Improving a minibinder against a Nocardia peptidase

The target is a C40 family peptidase from Nocardia, or possibly one domain of it. Its site combines a largely nonpolar helical face with neighboring strands and loops, and a helical minibinder of 93 residues starts with its first two helices against it. All structures and binding outcomes here are computer predictions, not measurements.

Target sequence: MAEFLATAGVNLAETLNEVGSSSGSAEFPLPIASPRGLAALALATTQVGKPYQWGGNGPHAWDCSGLVQWAYRQVGIKLPRTTWEQAKVGIPVAFIGLAPGDVVVLNRDGSHVGIYAGMGQILNAYDWGVPVGLTPLREFNIYAIRRFF

Starting binder: ELSFADFVSAMVLFLARRGDREGAEAFAAFVLLYVSGGSAARYERLFAEEDLSKDKEKRRESFLRFTERLIRDSGDPDADYYLDLARRFFAQQ

Predicted structure:
């Protein structure tokens, strides 16, 4: 991976930060943010500050996969309800191709999910007592990354 | 050069860190209009003073003014950074 990026004249951290969805192509996957994914991210941001609730489907409280499902529904993309089902749909994305709007299923068992907001941040309904907001991606193991067009 | 994805990311981080839901609703409406070519009628009342015409220069100027107002009205101590970022993005459009 590092050799491939170095051959293309690309620094990994600078590429993800500097060029976002517009970077030069890697063979697989393409680092192109989805317009509908970006809109879903912006829509999920409207829920910032709302409480977490296990099984929450909104509009007043959310669980992790419920927020992601709702945000994508607003842009015409029907996602399944659970994190594990969400991990199996859309286009798989390698970490190097991560772009804002991507659905990121998290933890070693795939028990959490959020929307990548860029700059190493996940927009998520994280846990009881934590309002919807930003959590550093580095706090999690990555189970799957999915992009929807 | 600043992509649309970079711009959306910066604004989402700005709005989320502040917990600004009203600003986030307005920004989401802008993003929907931008990606759909200006047909997100549900949020048009939030843009009532903005030019949603097919004239690209007028639309770009209206979106920039909207974005600047959103940032300026926040009172954020880093407003100058976000204003510069927005101005650079819209200058490239």

The starting binder is the first working design, and each candidate is made from the working design and compared with it.

In which direction does F27L push predicted binding, given that F27, in binder helix 2, only grazes target A42? Nowhere; it stays about level, and F27 remains. The binder shifts and leucine rests against A42, but the closer fit brings no evident gain.

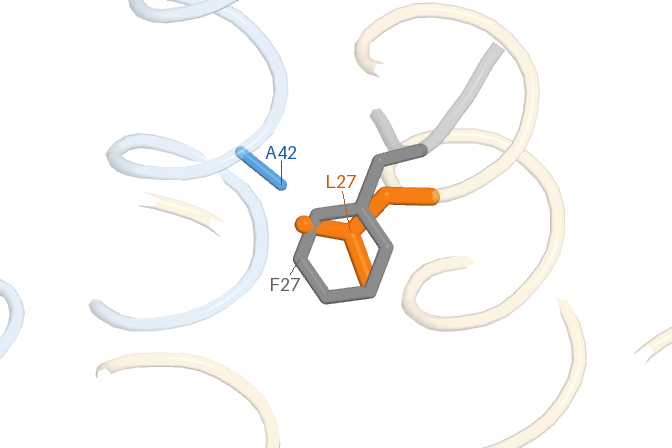
F27L beside target A42, with the old side chain gray, the new one orange and the target blue. Each close-up shows one of several predicted models, with close polar atoms joined by dashes; a bond that most other predictions lack is treated as absent in the text.

R21, in binder helix 2, touches target T46 and V48 and hydrogen bonds to the V48 backbone. Would you expect R21M to make a stronger or weaker binder? Weaker, by prediction, so R21 stays. Methionine keeps both contacts in a shifted pose but cannot donate the hydrogen bond, which probably explains the loss.

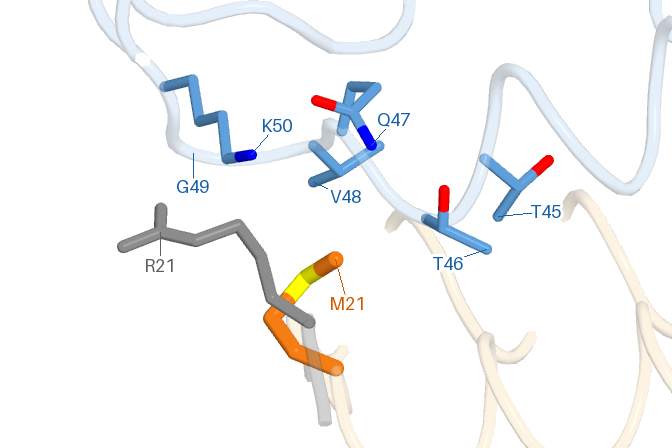
R21M with target residues T45 through K50.

Binder loop residue G19 brushes target V48. Is G19F predicted to be the better binder? No, it is comparable and is set aside. The pose moves and the ring reaches target V48, G49 and P131, so the loop has room for bulk without clearly profiting from it.

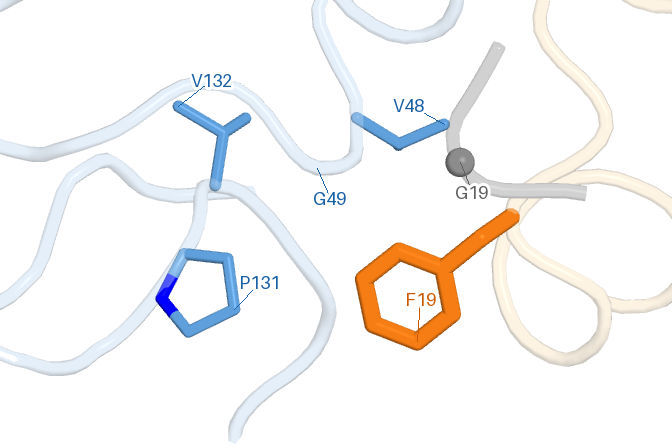
G19F with target V48, G49, P131 and V132.

A candidate combines A5S, L13Q, A24V and R45A. Binder A5 touches target L38, L13 meets target M119, Q121 and L134, A24 lies against target T45 and T46, and R45 has no steady partner. Which is predicted to bind more tightly, this candidate or the working design? The working design, by far. The candidate has no reliable placement. Making nonpolar contacts polar or crowding position 24 could be responsible, but the effects cannot be separated.

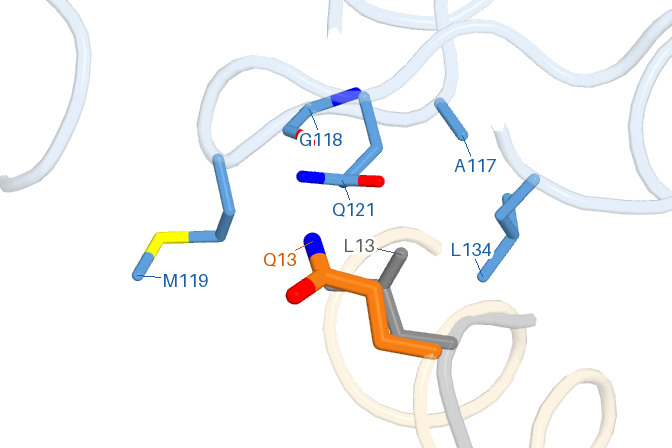
L13Q laid onto the earlier pose, near target M119, Q121 and L134.

Binder S9 touches target P100 and hydrogen bonds to the A117 backbone, R21 bonds to target V48, F27 grazes target A42, and A28 sits against target A42 and L43. Where do S9A, R21M, F27I and A28D together push predicted binding? Steeply downward, with no trustworthy pose, and the candidate is dropped. It removes hydrogen-bonding groups and puts a charge where a nonpolar patch lay, both plausible costs. Only R21M is known to hurt the prediction alone.

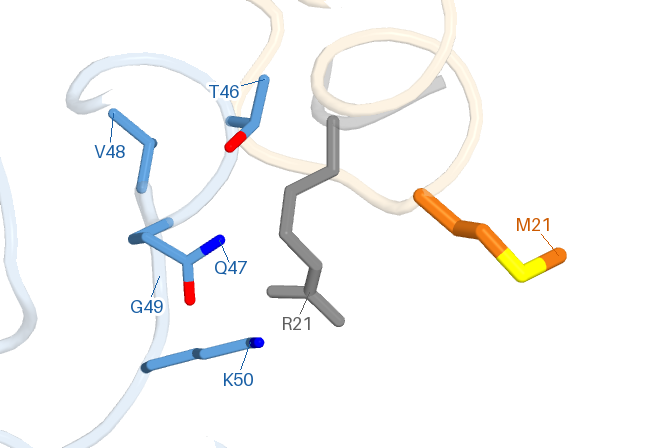
R21M laid onto the earlier pose, near target T46 through K50.

Binder V8 touches target L38, A24 meets target T45 and T46, V35 meets target P35, and Y43 has no lasting contact. With V8Q, A24G, V35I and Y43K, would you expect a stronger or weaker binder? A much weaker one is predicted, and it is discarded. Its position on the target is uncertain. Glutamine may suit the greasy L38 poorly and glycine may loosen helix 2, though neither is tested alone.

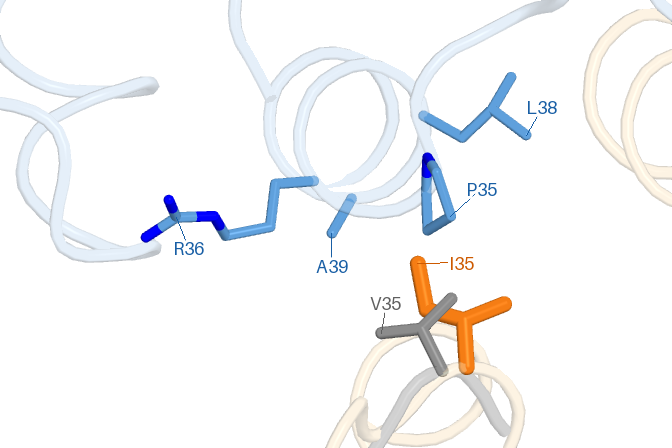
V35I laid onto the earlier pose, near target P35, R36, L38 and A39.

Binder G19 brushes target V48 and L32 touches target L43, while E49 and T67, in helices 3 and 4, make no steady contact. Is the candidate with G19R, L32A, E49R and T67I predicted to be better? Yes, and it becomes the working design. In a shifted pose, R19 reaches target P131, the other substituted residues have no steady partners, and binder S9 leaves target P100. The arginine's reach may help, but no single substitution can be credited.

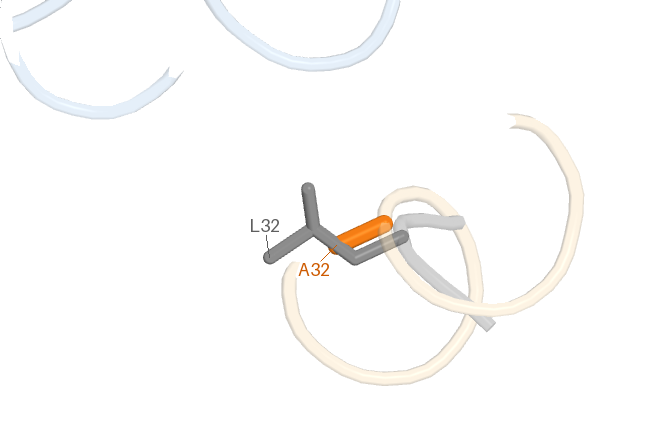
L32A with the old binder laid onto the new pose and no target residue close enough to draw.

Binder loop residue D20 skims target V48, E25 in helix 2 touches target T46, and I71 in helix 4 has no partner. Which is predicted to hold tighter, the D20N, E25R and I71V candidate or the working design? Neither, so nothing is adopted. The pose shifts but these contacts persist, suggesting that T46 accepts either charge at position 25.

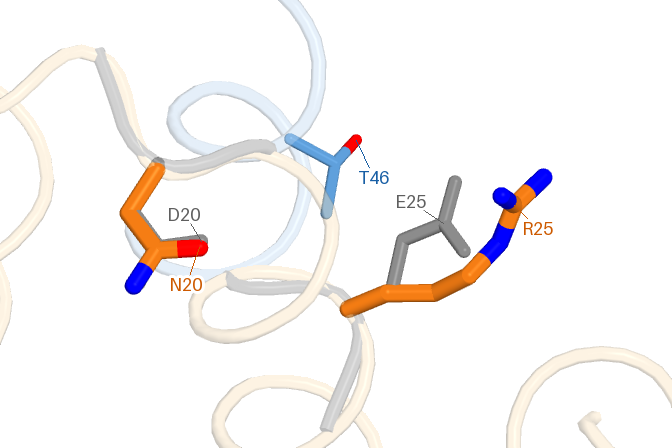
E25R and D20N with target T46.

E50, in binder helix 3, has no steady target contact. Which way does E50L move predicted binding? It stays about put, and E50 is retained. The pose shifts, but leucine finds no partner either.

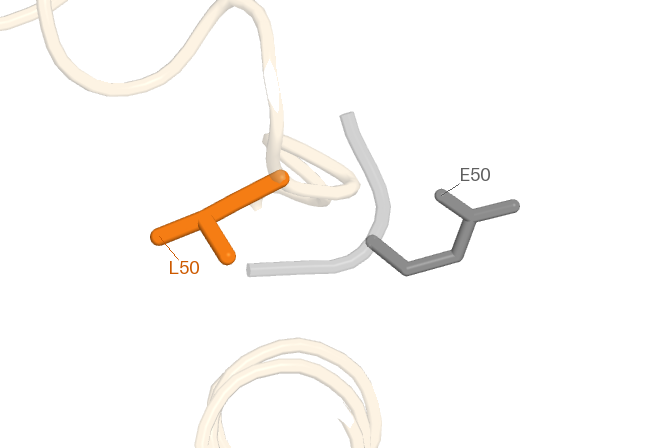
E50L with the old binder laid onto the new pose and no target residue within drawing range.

Binder loop residue E57 also lacks a partner. Would E57D be predicted stronger or weaker? Neither, and it is left out. Aspartate keeps the charge on a shorter side chain and likewise makes no steady contact.

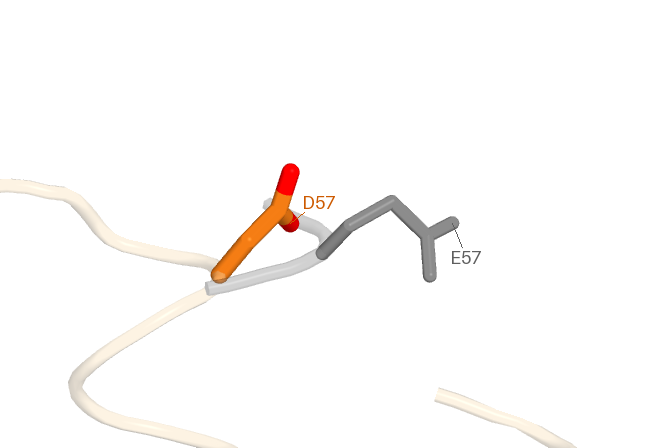
E57D, with no target residue near enough to show.

Binder A16 touches target L134, R17 grazes target Q121 and L134, R21 meets target T46, Q47 and V48, and V35 meets target P35. Is the A16W, R17N, R21H and V35W candidate predicted to be better? No, far worse, and it is dropped. W16 reaches target V48, G133 and L134, and H21 keeps the V48 backbone bond but loses T46 and Q47. N17 and W35 have no steady contacts. As the pose moves, binder A5 gains target P100, but V12 leaves target T45 and R19 leaves target P131. The bulky tryptophans may pry the helices from their seat.

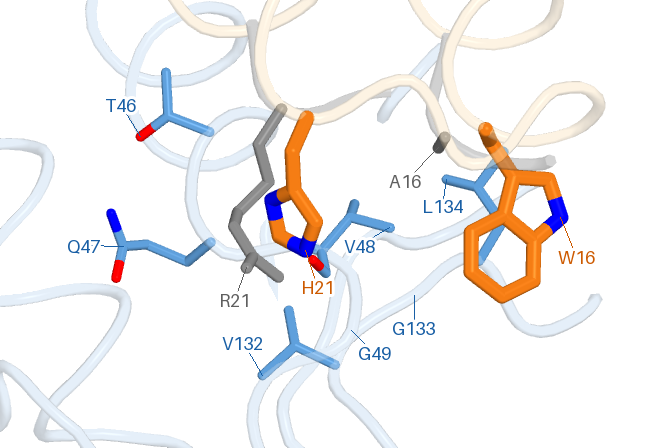
R21H and A16W with target T46 through G49 and V132 through L134.

R42, in binder helix 3, just reaches target Q74, while E50 and E57 have no partners. Which is predicted to bind more tightly, the R42D, E50L and E57D candidate or the working design? The candidate, which becomes the working design. The binder shifts toward the target's N-terminal segment: D42 and L33 touch target V10, E25 gains target F4, and A32 gains target L12. L50 and D57 still make no steady contact. Their earlier neutral results point toward R42D, but it is never tried alone, and the combination may matter.

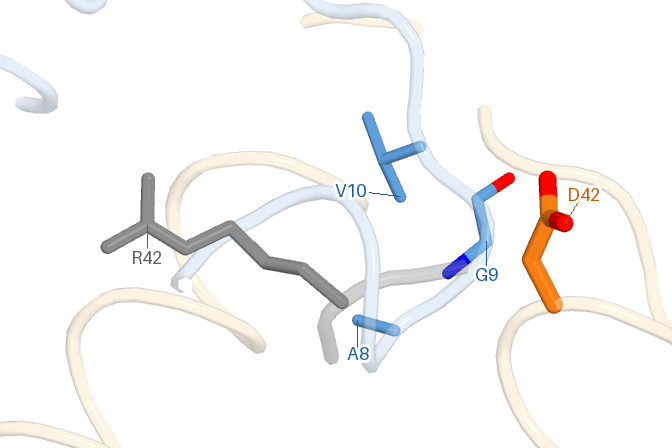
R42D with the old binder laid onto the new pose, beside target A8, G9 and V10.

Binder R17 grazes target Q121 and L134, A32 touches target L12, and R45 touches target G9. In which direction do R17L, A32I and R45L push predicted binding? Nowhere much, so they are not kept. L17 settles against target L134 and I32 against target A8, G9 and L43, while L45 skims target F4. Other contacts come and go, including the loss of binder L33 against target V10, so gains and losses may cancel.

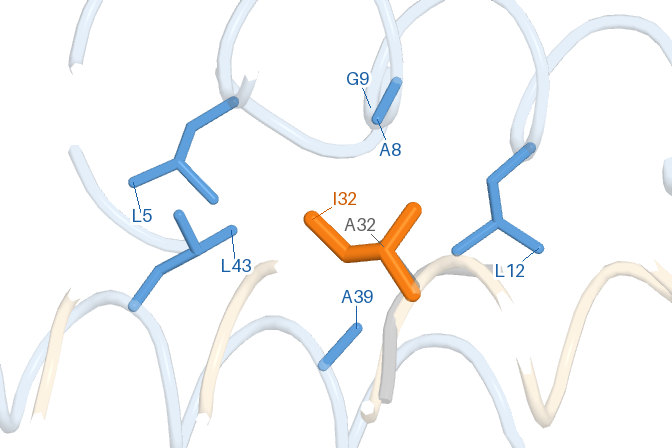
A32I with target L5, A8, G9, L12, A39 and L43.

With binder R45 still against target G9, would R45A alone give a stronger or weaker prediction? A comparable one, and R45 stays. Alanine touches target A8, binder E25 trades target F4 for M1, and binder A28 also gains M1. The long charged side chain seems dispensable here.

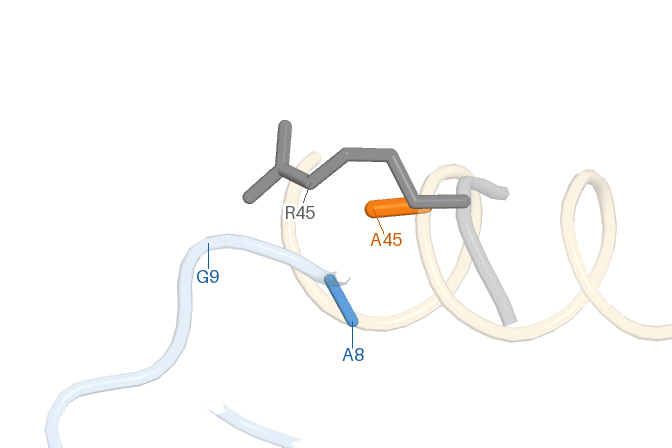
R45A with target A8 and G9.

Binder S9 hydrogen bonds to the target A117 backbone, V31 touches target A39 and A42, and S36 touches target T15. Is the S9V, V31A and S36N candidate predicted to be better? No, comparable, and it is set aside. V9 gives up the bond but lies against target P100, A117 and G118. A31 only grazes target A42, which binder F27 now contacts, and N36 brushes target L12. Nonpolar contact may compensate for the lost bond.

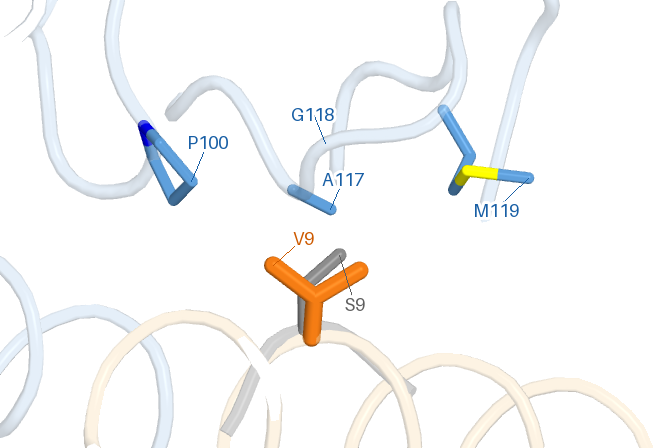
S9V with target P100, A117, G118 and M119.

Binder E25 touches target F4 and T46. Which is predicted to bind more tightly, E25D or the working design? They look equivalent, so E25 remains. Aspartate keeps T46 and swaps F4 for target M1, again suggesting a tolerant position.

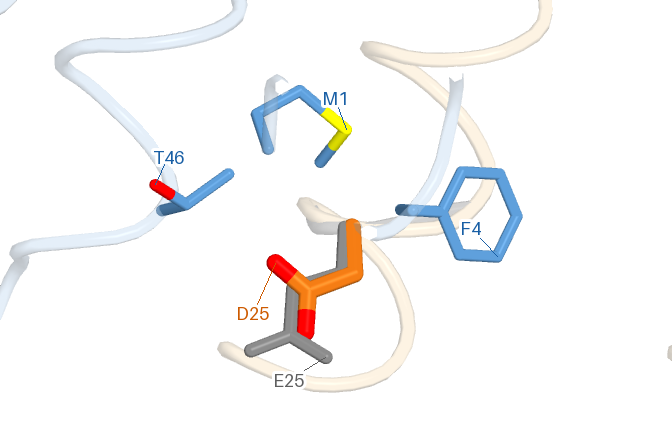
E25D with target M1, F4 and T46.

L15, in binder helix 1, makes only glancing contact with target T45. Which way does L15D push predicted binding? Downward, and L15 stays. Aspartate grazes T45 too, but binder R21 loses target T46 and Q47. Leucine may help hold the neighboring helices in place, a job that a short charged side chain does poorly.

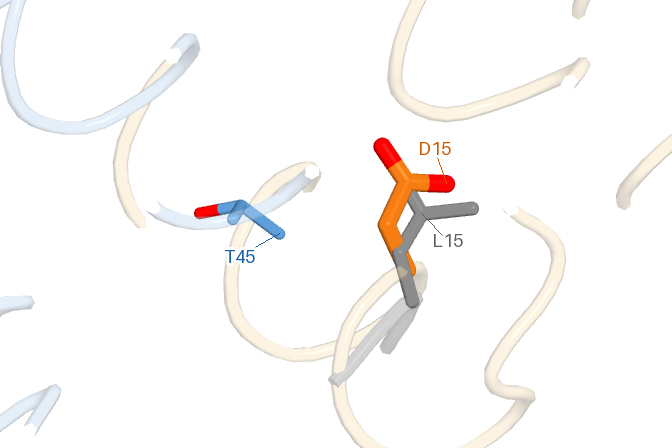
L15D with target T45.

Binder loop residue K54 has no steady target contact. Would you expect K54F to make a stronger or weaker binder? Stronger, by prediction, and it is adopted. Phenylalanine has no partner either. Elsewhere, binder A5 gains target P100, L13 trades target Q121 for A117, E25 leaves target F4, and L33 leaves target V10. These contacts do not clearly explain the gain.

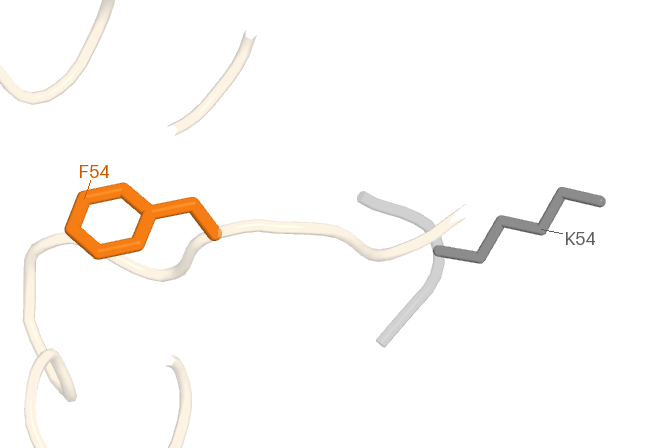
K54F with the old binder laid onto the new pose and no target residue close enough to draw.

This last candidate is the best overall, with a confidently modelled interface and far better predicted binding than the start. It carries G19R, L32A, R42D, E49R, E50L, K54F, E57D and T67I.

Final binder: ELSFADFVSAMVLFLARRRDREGAEAFAAFVALYVSGGSAADYERLFARLDLSFDKDKRRESFLRFIERLIRDSGDPDADYYLDLARRFFAQQ

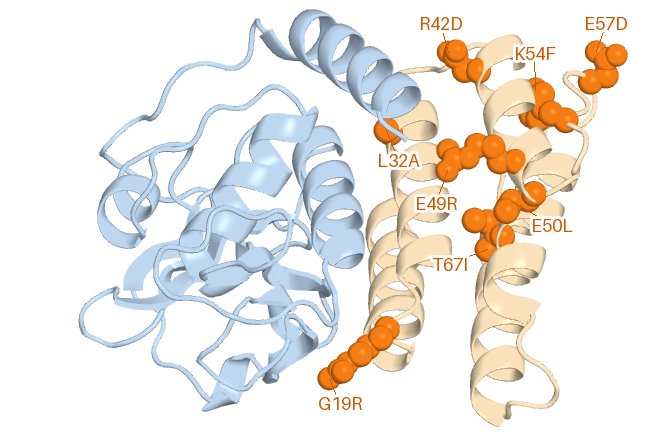
The final complex, with the target pale blue, the binder pale orange and side chains that differ from the start as orange spheres.

The predictions favor nonpolar side chains along the target's helical face: binder F4, A5 and V8 against target L38, V12 against L41 and T45, small A24 and A28 against the stretch from A42 to T46, V31 against A39 and A42, and V35 against P35. Binder L13 and A16 cover target L134, while A29, L33 and L46 meet target F4.

At the target's loops, they favor long polar side chains, with binder R19 reaching target G49 and P131 and R21 spanning T46 to K50. Arginine outperforms methionine at 21, although the final model lacks its backbone bond and places it near the like charge of target K50. Binder S9 bonds to target A117 but appears replaceable, and positions 25, 27 and 45 tolerate change.

The predictions argue against aspartate at binder position 15. Less certainly, since these substitutions come in groups, they argue against polar or charged residues at 5, 8, 13 and 28, resizing A24, and tryptophans at 16 and 35. Added contact alone often leaves predicted binding unchanged, while a substitution outside the interface can improve it.